The surface that this antibody covers is a patch of exposed strands, flanked by loops and one end of a helix. Much of it is greasy, with aromatic and aliphatic side chains, but acidic residues sit at its edges. The target is an oxidoreductase from Acidianus, and the sequence shown may be only one domain of it.

Target sequence: MELIITLEGSSENPNIKIGDQTITAKEAYNKGPLYAFYISIPHCILMITNEILNRENKAFDFKIVAKYKLKEDIAYFGNFVIDHIDIDIISNYDSEYLKNLIEIIKSQCPIYLSLSDKININYSST

The binder is an antibody Fv, a heavy-chain and a light-chain variable domain, and its residues are numbered straight along each chain as shown.

Starting binder: VH: EVKLLESGGGLVKPGGSLKLSCTASGITDGESGLSWVRQIPEKRLEWVASIGPDGTADYPDSVAGRFTISRDNVRNILYLQMSSLRSEDTALYYCARLSSEEYWGQGTLVTVSS VL: DIVMTQAAFSNPVTLGTSASISCRSTKSLENSQGATFLYWYLQKPGQSPQLLIYQLIFLNSGVPNRFSSSGSGTDFTLRISRVEAEDVGVYYCAQQFELPPTFGGGTKLEIK

Structure prediction before any mutation:
Amino acid sequence: MELIITLEGSSENPNIKIGDQTITAKEAYNKGPLYAFYISIPHCILMITNEILNRENKAFDFKIVAKYKLKEDIAYFGNFVIDHIDIDIISNYDSEYLKNLIEIIKSQCPIYLSLSDKININYSST
Amino acid sequence: EVKLLESGGGLVKPGGSLKLSCTASGITDGESGLSWVRQIPEKRLEWVASIGPDGTADYPDSVAGRFTISRDNVRNILYLQMSSLRSEDTALYYCARLSSEEYWGQGTLVTVSS
Amino acid sequence: DIVMTQAAFSNPVTLGTSASISCRSTKSLENSQGATFLYWYLQKPGQSPQLLIYQLIFLNSGVPNRFSSSGSGTDFTLRISRVEAEDVGVYYCAQQFELPPTFGGGTKLEIK
């Protein structure tokens, strides 16, 4: 069982696709603590990506897909636990660049560094 | 792999009693609750009973005091003891694990008719 | 008890187009944390109900991502993009916000 969240557009206030809706990150943060938790992880990665690209004087054109996988055996009457989070960074930069970018993100993102046992980061070069 | 199989359905007169069984294979004991859900033929679904991992049972007012859910954790069998049956209890009765990993049986038909 | 209300039939849809199924509850299903205790099921002809959507936004394993759900408080929608012939059946919404859990009356998806 999983939740799929897609971030794209500006790094400061990206568009968030969640379920059947598209809202801004600012609107998503106002939906309560669970949404803030879901949004903040891929949003932090998107913002660090923008900082890296700006330092290299490169165009920022990135999409992030985050998949929140539930633990399968503990939900009774509304409870659930997140088992792990799969992040896919999608861009038209080549695979070698994206591989190196991910290593920089892993070294600089405080949310990733705090939760690394639960977060997997991959890339897709388009 | 989890499989749920109901049995014990049949024809019974109003005021009668019937005991349904559900064999559960592949379920790890005590991790999630088990439920009975009934369906009026080609109509709505209605929750009938649940039993939690600690043995706590819950019922809607429509069956409270007439139905009893129980579980044999050694044999992995879920039971529904039905008494004081009414015509409105006529339904297909499903055994289900209602959780983040959800399974349903095929159902067993109970007909309450004179 | 929380009453879940659905229309008995959807508007007929052409294969490959989108369908929407509406559901309404008599009470908000949203808790203080922002979780929404709404569930969507599909019952195909001659089969048991199958969970599609868990707590409004979680997609069950094996369910295609062309199924999605949205809503707030008391008004909910299931959307199916690119409807396929295998999507035919009755769609139920359900709540597990409070006891007793309750189901909607079901909405039959019609093709054409």

In the starting model, the light chain did most of the work. Its CDR-L2 lay along the target's first strand, where light-chain Phe58 packed against target Met1, Glu2, Leu3, Leu70 and Phe80, and the Leu59 backbone paired with the backbone of target Glu2. Light-chain framework residues 68 to 70 and Arg79 gathered around target Asp20, with Arg79 forming a salt bridge. The heavy chain contributed mainly through CDR-H3, near target Glu72. Structures and outcomes alike were computed, not measured: each effect on binding was inferred from a modelled complex and the quality of its interface.

The first trial paired two neighbours in CDR-L2, light-chain Phe58Met/Leu59Gly. Phe58 was the broad hydrophobic contact just described, and Leu59 supplied the backbone hydrogen bond to target Glu2. As long as this pair was included, the binder was predicted to underperform the reference, by a plain margin. The new contacts could not be placed with confidence. Glycine removes a whole side chain and methionine an aromatic ring, so lost packing may have contributed, but the two effects cannot be separated. The starting design remained the reference.

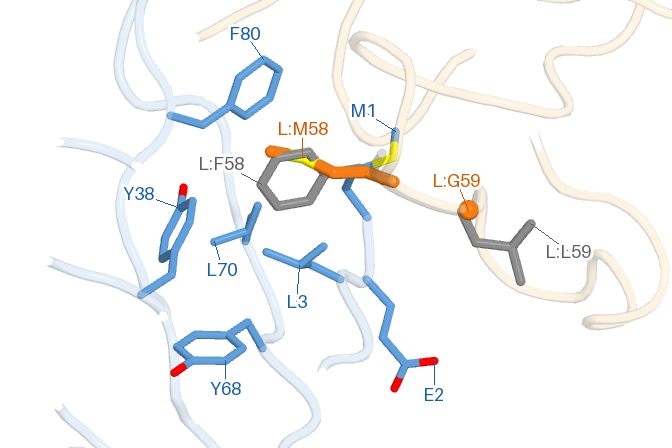
Close-up of light-chain Phe58Met/Leu59Gly, with old side chains in gray, new ones in orange, and target residues including Met1, Leu3, Leu70 and Phe80 in blue. Dashes in these pictures mark polar contacts in a single prediction; some don't hold up in repeat predictions, and the text doesn't count them.

The second trial was light-chain Tyr54Arg/Phe58Gln. Tyr54, a framework residue beside CDR-L2, packed on target Met1 and Leu70, next to the ground held by Phe58. As for this pair, the binder was predicted to end up binding far worse. No reliable new arrangement emerged from the model. A likely reason is that a charged and a polar side chain had replaced two aromatic ones against a largely nonpolar surface. Neither substitution was kept.

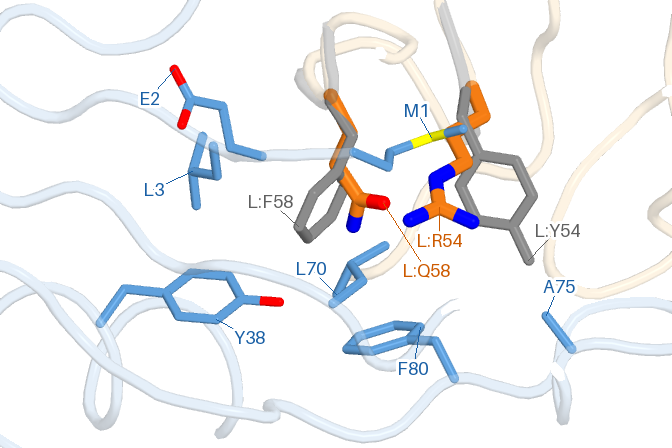
Close-up of light-chain Tyr54Arg/Phe58Gln, laid onto the earlier design's pose, with target residues including Met1, Leu3, Leu70 and Phe80.

The third trial moved to the heavy chain with Ile51Thr/Ser100Asp. Ile51, in CDR-H2, had no steady contact with the target. Ser100, in CDR-H3, used its side chain to hydrogen-bond to the backbone of target Lys71 and Glu72. Following this pair, the predicted complex was far less stable than the reference. The variant's own contacts remained uncertain. Asp100 would bring negative charge close to target Glu72 and Asp73, so repulsion is a plausible cause, although Ile51Thr was never tested alone. The reference stood.

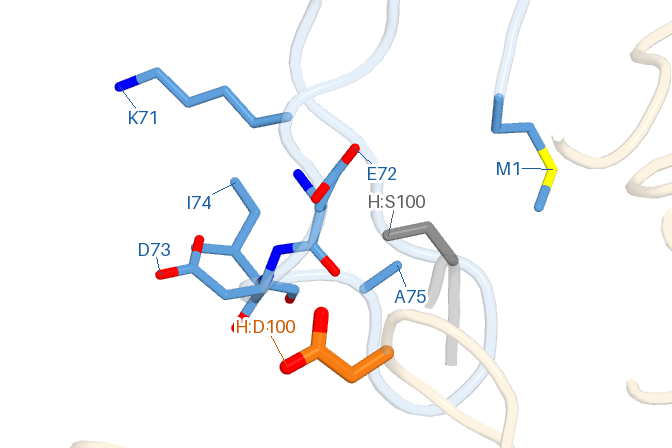
Close-up of heavy-chain Ser100Asp, laid onto the earlier design's pose, with target residues including Lys71, Glu72 and Asp73.

The fourth trial combined heavy-chain Glu101Met with light-chain Phe37Val. Glu101, in CDR-H3, packed on target Glu72 despite their matching charges, while Phe37, in CDR-L1, only grazed target Gly78. Under this pair, predicted affinity for the target went down plainly. Removing the like charge might have been expected to help, yet the pair did not benefit. With no trustworthy view of the new contacts, the result went unexplained, and the starting residues stayed.

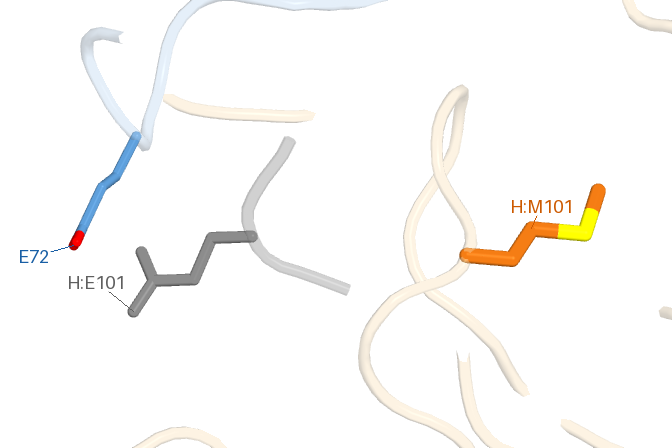
Close-up of heavy-chain Glu101Met, laid onto the earlier design's pose, with target residue Glu72.

The fifth trial returned to the edge of CDR-L2 with light-chain Tyr54Ser/Ile57Tyr. Tyr54 still packed on target Met1 and Leu70, and Ile57 on target Leu3 and Ile18. The effect of this pair on target engagement was predicted to be a plain improvement relative to the reference. Tyr57 kept both of Ile57's contacts, added target Gly19 and Tyr35, and hydrogen-bonded to target Gln21. Ser54 touched target Met1 and Phe80. The larger, aromatic Tyr57, with a polar group as well, probably suited this mixed pocket, but Ser54 may have shared in the gain. Both substitutions were carried forward in the new reference.

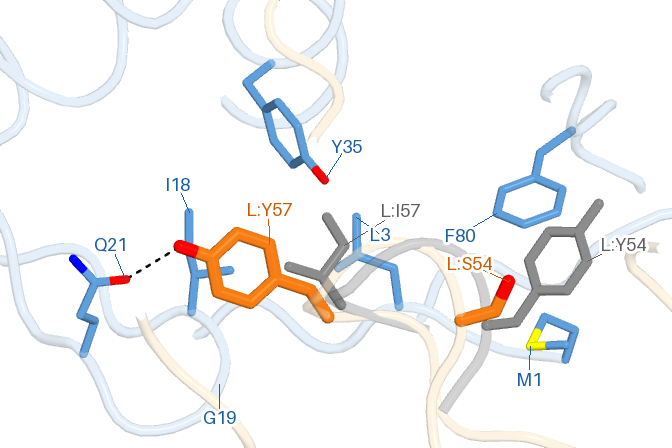
Close-up of light-chain Tyr54Ser/Ile57Tyr, with target residues including Ile18, Gln21, Tyr35 and Phe80.

The sixth trial was light-chain Phe37Ser/Leu59Ile. In the new reference Phe37 had no steady target contact, and Leu59 still paired through its backbone with target Glu2. As long as this pair was included, the binder was predicted to track the reference closely. Ile59 preserved the backbone bond, and Ser37 remained without a steady contact. That preservation probably explains the small effect. Neither substitution was adopted.

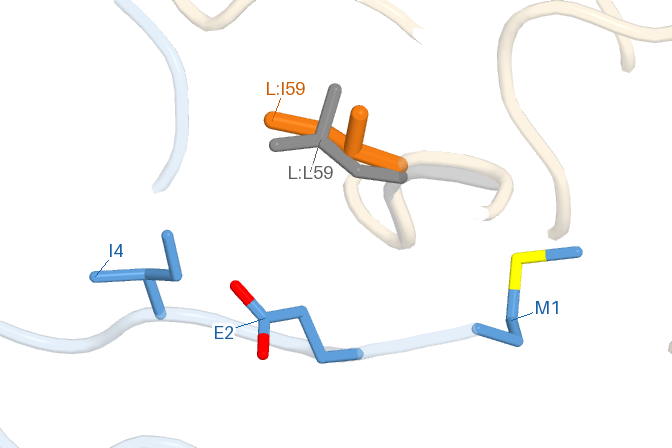
Close-up of light-chain Leu59Ile, with target residues Met1, Glu2 and Ile4.

The seventh trial joined heavy-chain Leu98Phe with light-chain Glu30Ile. Leu98, in CDR-H3, made no steady contact, and Glu30, in CDR-L1, came only marginally near target Lys31. As for this pair, the binder was predicted to bind about as well as before. Phe98 merely brushed target Tyr76, and Ile30 found no steady partner. Tyr57 gained a hydrogen bond to target Lys31, while the light-chain Gly71 backbone lost one to target Gln21. Both changed residues were peripheral, which may be why so little moved. The reference was retained.

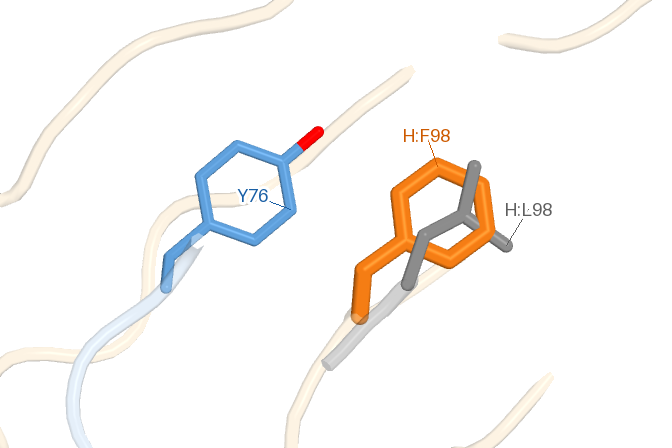
Close-up of heavy-chain Leu98Phe, with target residue Tyr76.

The eighth trial put heavy-chain Ala57Thr together with light-chain Ser54Tyr, the latter restoring the original framework residue. Ala57, in CDR-H2, was not in steady contact, and Ser54 packed on target Met1 and Phe80. Following this pair, the predicted complex was plainly less stable. Tyr54 went back to target Met1 and Leu70, but heavy-chain Ser100 lost its packing on target Phe80, and the Gly71 hydrogen bond to target Gln21 disappeared. The bulkier Tyr54 may have fitted less well beside Tyr57, though Ala57Thr was changed at the same time. Ser54 therefore stayed.

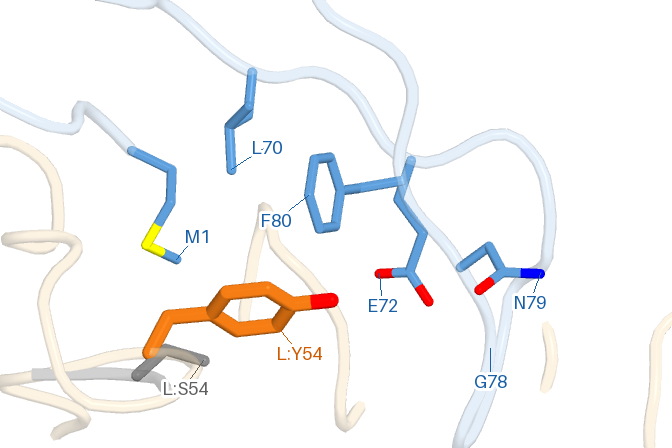
Close-up of light-chain Ser54Tyr, with target residues including Met1, Leu70 and Phe80.

The ninth trial was light-chain Gln55Leu/Phe58Ile. Gln55, in CDR-L2, hydrogen-bonded through its side chain to the backbone of target Gly78 and packed on target Phe80. Phe58 packed on target Met1, Leu3, Tyr38, Leu70 and Phe80. Under this pair, predicted affinity held steady. Leu55 kept target Phe80 but lost the hydrogen bond, as a nonpolar side chain must. Ile58 kept target Met1, Leu3 and Leu70. Enough hydrophobic contact may have survived to offset the losses. The pair was not carried forward.

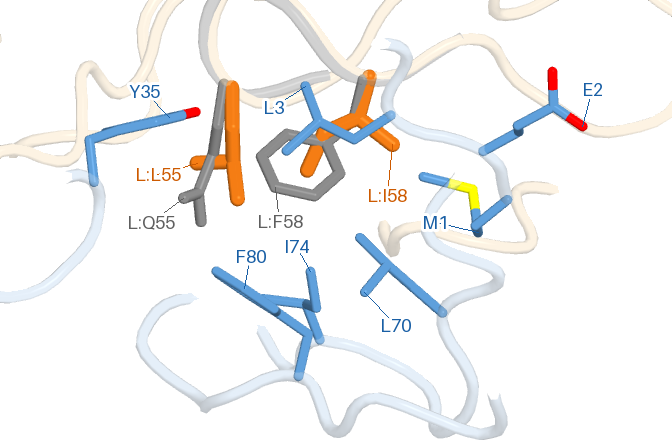
Close-up of light-chain Gln55Leu/Phe58Ile, with target residues including Met1, Leu3, Leu70 and Phe80.

The tenth trial combined heavy-chain Glu101Pro with light-chain Phe37Tyr. Glu101 still packed on target Glu72 with like charges close together, and Phe37 had no steady contact. The effect on target engagement was predicted to be comparable to the reference. Pro101 kept packing on target Glu72 without the negative charge, and Tyr37 hydrogen-bonded to target Asn79. Neither change produced a visible advantage, and the contacts do not say why. The reference was unchanged.

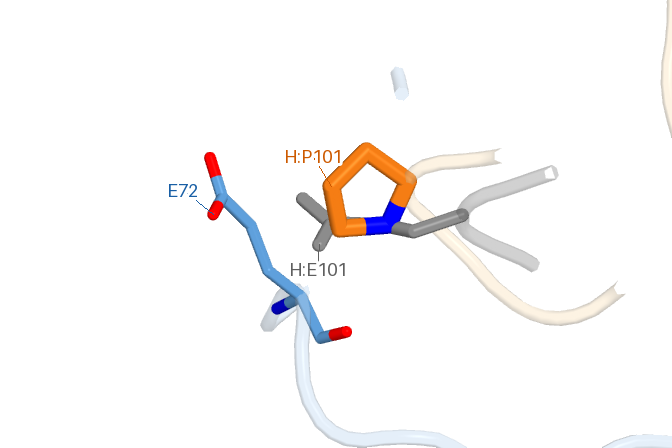
Close-up of heavy-chain Glu101Pro, with target residue Glu72.

The eleventh trial was light-chain Gln55Glu/Gln96Asn. Gln55 held the same two contacts as before, and Gln96, in CDR-L3, skimmed target Phe77. As long as this pair was included, the binder was again predicted to stay level with the reference. Glu55 kept target Phe80 but not the bond to target Gly78, whereas Asn96 packed on target Phe77. Heavy-chain Leu98 gained packing and a backbone pairing there too, while light-chain Arg79 lost its salt bridge with target Asp20. These gains and losses may have balanced. The reference kept both glutamines.

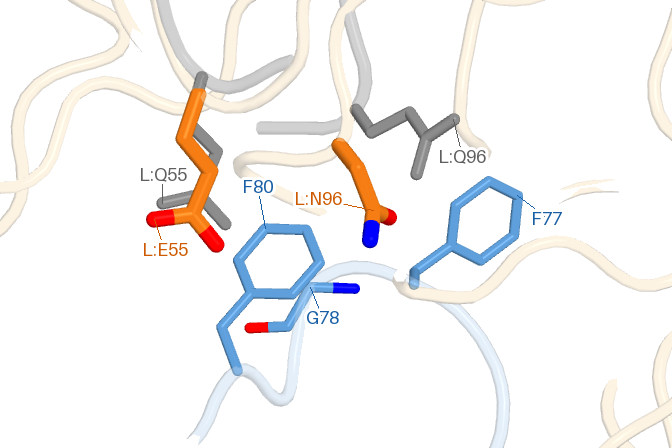
Close-up of light-chain Gln55Glu/Gln96Asn, with target residues Phe77, Gly78 and Phe80.

The twelfth trial brought Phe58Ile back with a different partner, as light-chain Gln33Leu/Phe58Ile. Gln33, in CDR-L1, paired through its backbone with target Leu34, and Phe58 had the broad contacts already described. As for this pair, the binder was predicted to end up plainly better. Leu33 kept the backbone pairing, and Ile58 kept target Met1, Leu3, Leu70 and Phe80, giving up only Tyr38. Elsewhere, heavy-chain Glu101 lost packing on target Glu72, and Ser54 lost target Met1. Leu33 may have suited its nonpolar neighbour target Leu34 better than a polar side chain, but the pair was not split. Both substitutions entered the reference.

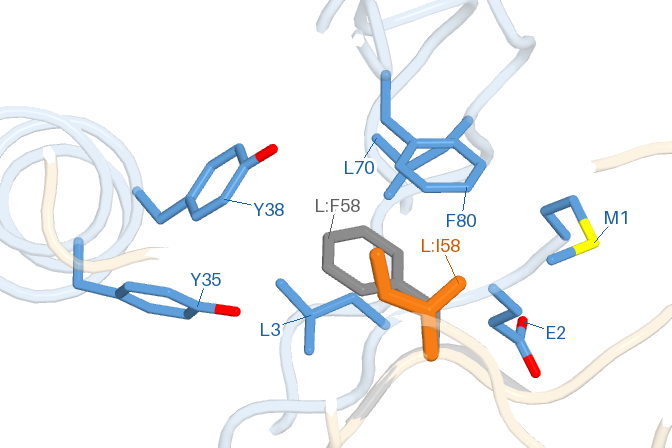
Close-up of light-chain Phe58Ile, with target residues including Met1, Leu3, Leu70 and Phe80.

The thirteenth trial was light-chain Leu33Val/Ser61His. Leu33 held the backbone pairing with target Leu34, and the Ser61 side chain, in CDR-L2, hydrogen-bonded to the backbone of target Met1. Following this pair, the predicted complex was about equally stable. Val33 kept the pairing and added packing on target Pro33, while His61 barely met target Met1. One small gain may have offset one small loss. Leu33 and Ser61 stayed.

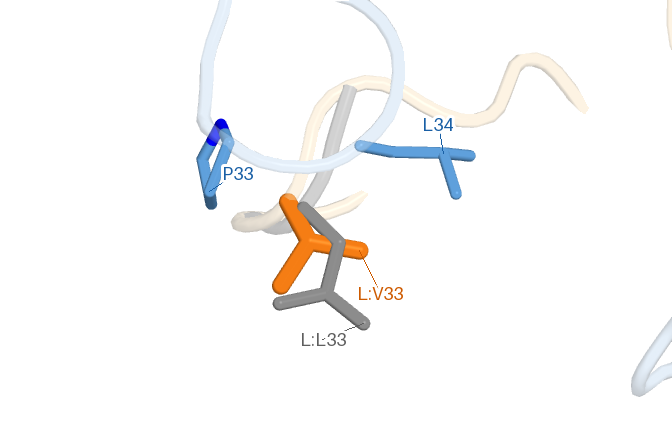
Close-up of light-chain Leu33Val, with target residues Pro33 and Leu34.

The fourteenth trial was light-chain Tyr57Asp/Leu59Ile. Tyr57 packed on target Ile18, Gly19, Gln21 and Tyr35 and hydrogen-bonded to Gln21; Leu59 held its backbone pairing with target Glu2. Under this pair, predicted affinity dropped sharply. Asp57 still packed on target Ile18 and Tyr35 and hydrogen-bonded to Tyr35, but its contacts with target Gly19 and Gln21 were gone. Ile59 kept its pairing, as it had earlier in a neutral pair, so suspicion falls on the small, charged Asp57. The reference kept Tyr57.

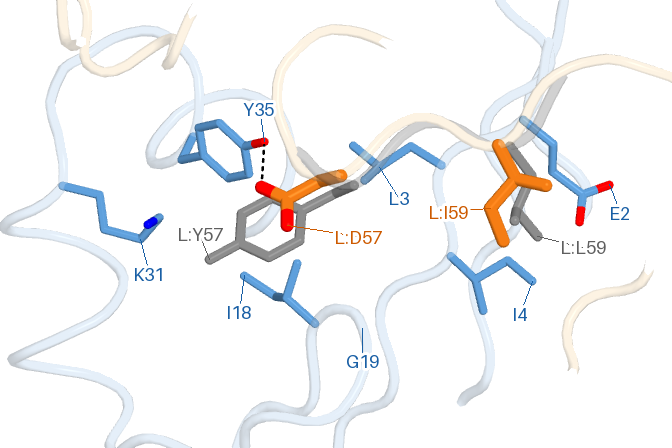
Close-up of light-chain Tyr57Asp/Leu59Ile, with target residues including Glu2, Ile18 and Tyr35.

The fifteenth trial paired heavy-chain Glu31Asp with light-chain Tyr57Leu. Glu31, in CDR-H1, hardly reached target Ile74, and Tyr57 had the contacts just listed. The effect on target engagement was predicted to be plainly reduced relative to the reference. Leu57 kept target Ile18 and Tyr35 but lost Gly19 and Gln21, including the hydrogen bond, and Asp31 had no steady contact. Leucine cannot replace tyrosine's polar group, which may explain much of the drop. Neither substitution was kept.

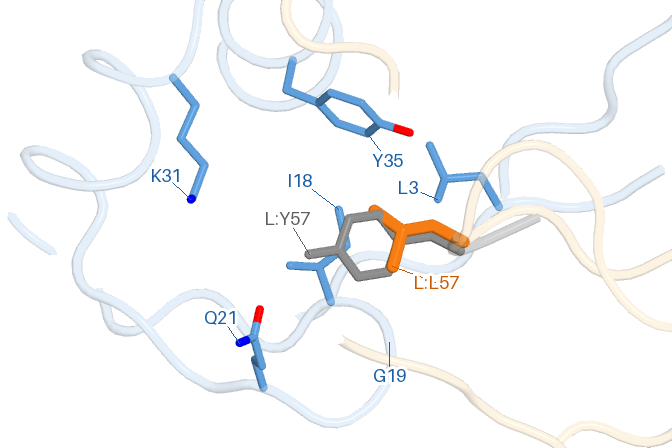
Close-up of light-chain Tyr57Leu, with target residues including Ile18, Gly19, Gln21 and Tyr35.

The best design overall was therefore the one from the twelfth trial, carrying light-chain Gln33Leu, Tyr54Ser, Ile57Tyr and Phe58Ile. It was predicted to bind far better than the starting design, with moderate confidence in its modelled interface.

Final binder: VH: EVKLLESGGGLVKPGGSLKLSCTASGITDGESGLSWVRQIPEKRLEWVASIGPDGTADYPDSVAGRFTISRDNVRNILYLQMSSLRSEDTALYYCARLSSEEYWGQGTLVTVSS VL: DIVMTQAAFSNPVTLGTSASISCRSTKSLENSLGATFLYWYLQKPGQSPQLLISQLYILNSGVPNRFSSSGSGTDFTLRISRVEAEDVGVYYCAQQFELPPTFGGGTKLEIK

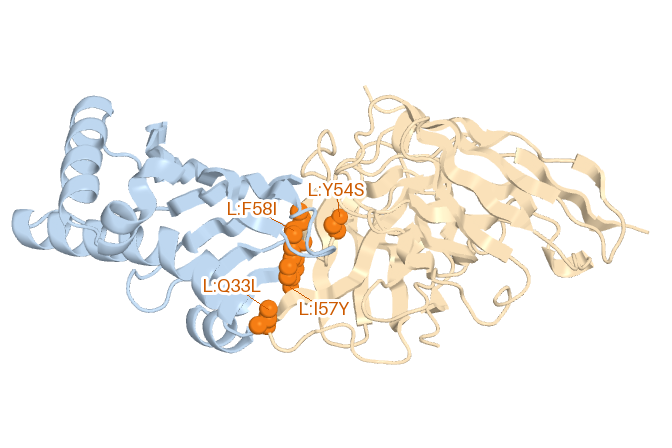
The whole final complex, with the target in pale blue, the binder in pale orange, and the side chains that differ from the start as orange spheres.

What the predictions favored was a light chain laid closely along the target's first strand. Position 57 carried the clearest lesson: tyrosine reached target Ile18, Gly19, Gln21 and Tyr35, and the pairs that replaced it with aspartate or leucine both fared worse. Position 58 called for a nonpolar side chain. Isoleucine served well there, while the pair containing glutamine did badly; methionine also fared poorly, but alongside glycine at 59. At position 54, small serine looked preferable to tyrosine or arginine, though always with another change present. Position 33 appeared to tolerate leucine or valine, with its backbone pairing to target Leu34 intact. At position 59, isoleucine preserved the backbone bond to target Glu2, and glycine remained a doubtful choice.

On the heavy chain, Ser100 deserved to be kept, and added negative charge near target Glu72 and Asp73 was best avoided. Removing the charge at Glu101 brought no gain in either pair tried. Light-chain Arg79 offered a fitting positive partner for target Asp20, although one pair that lost this salt bridge still held level.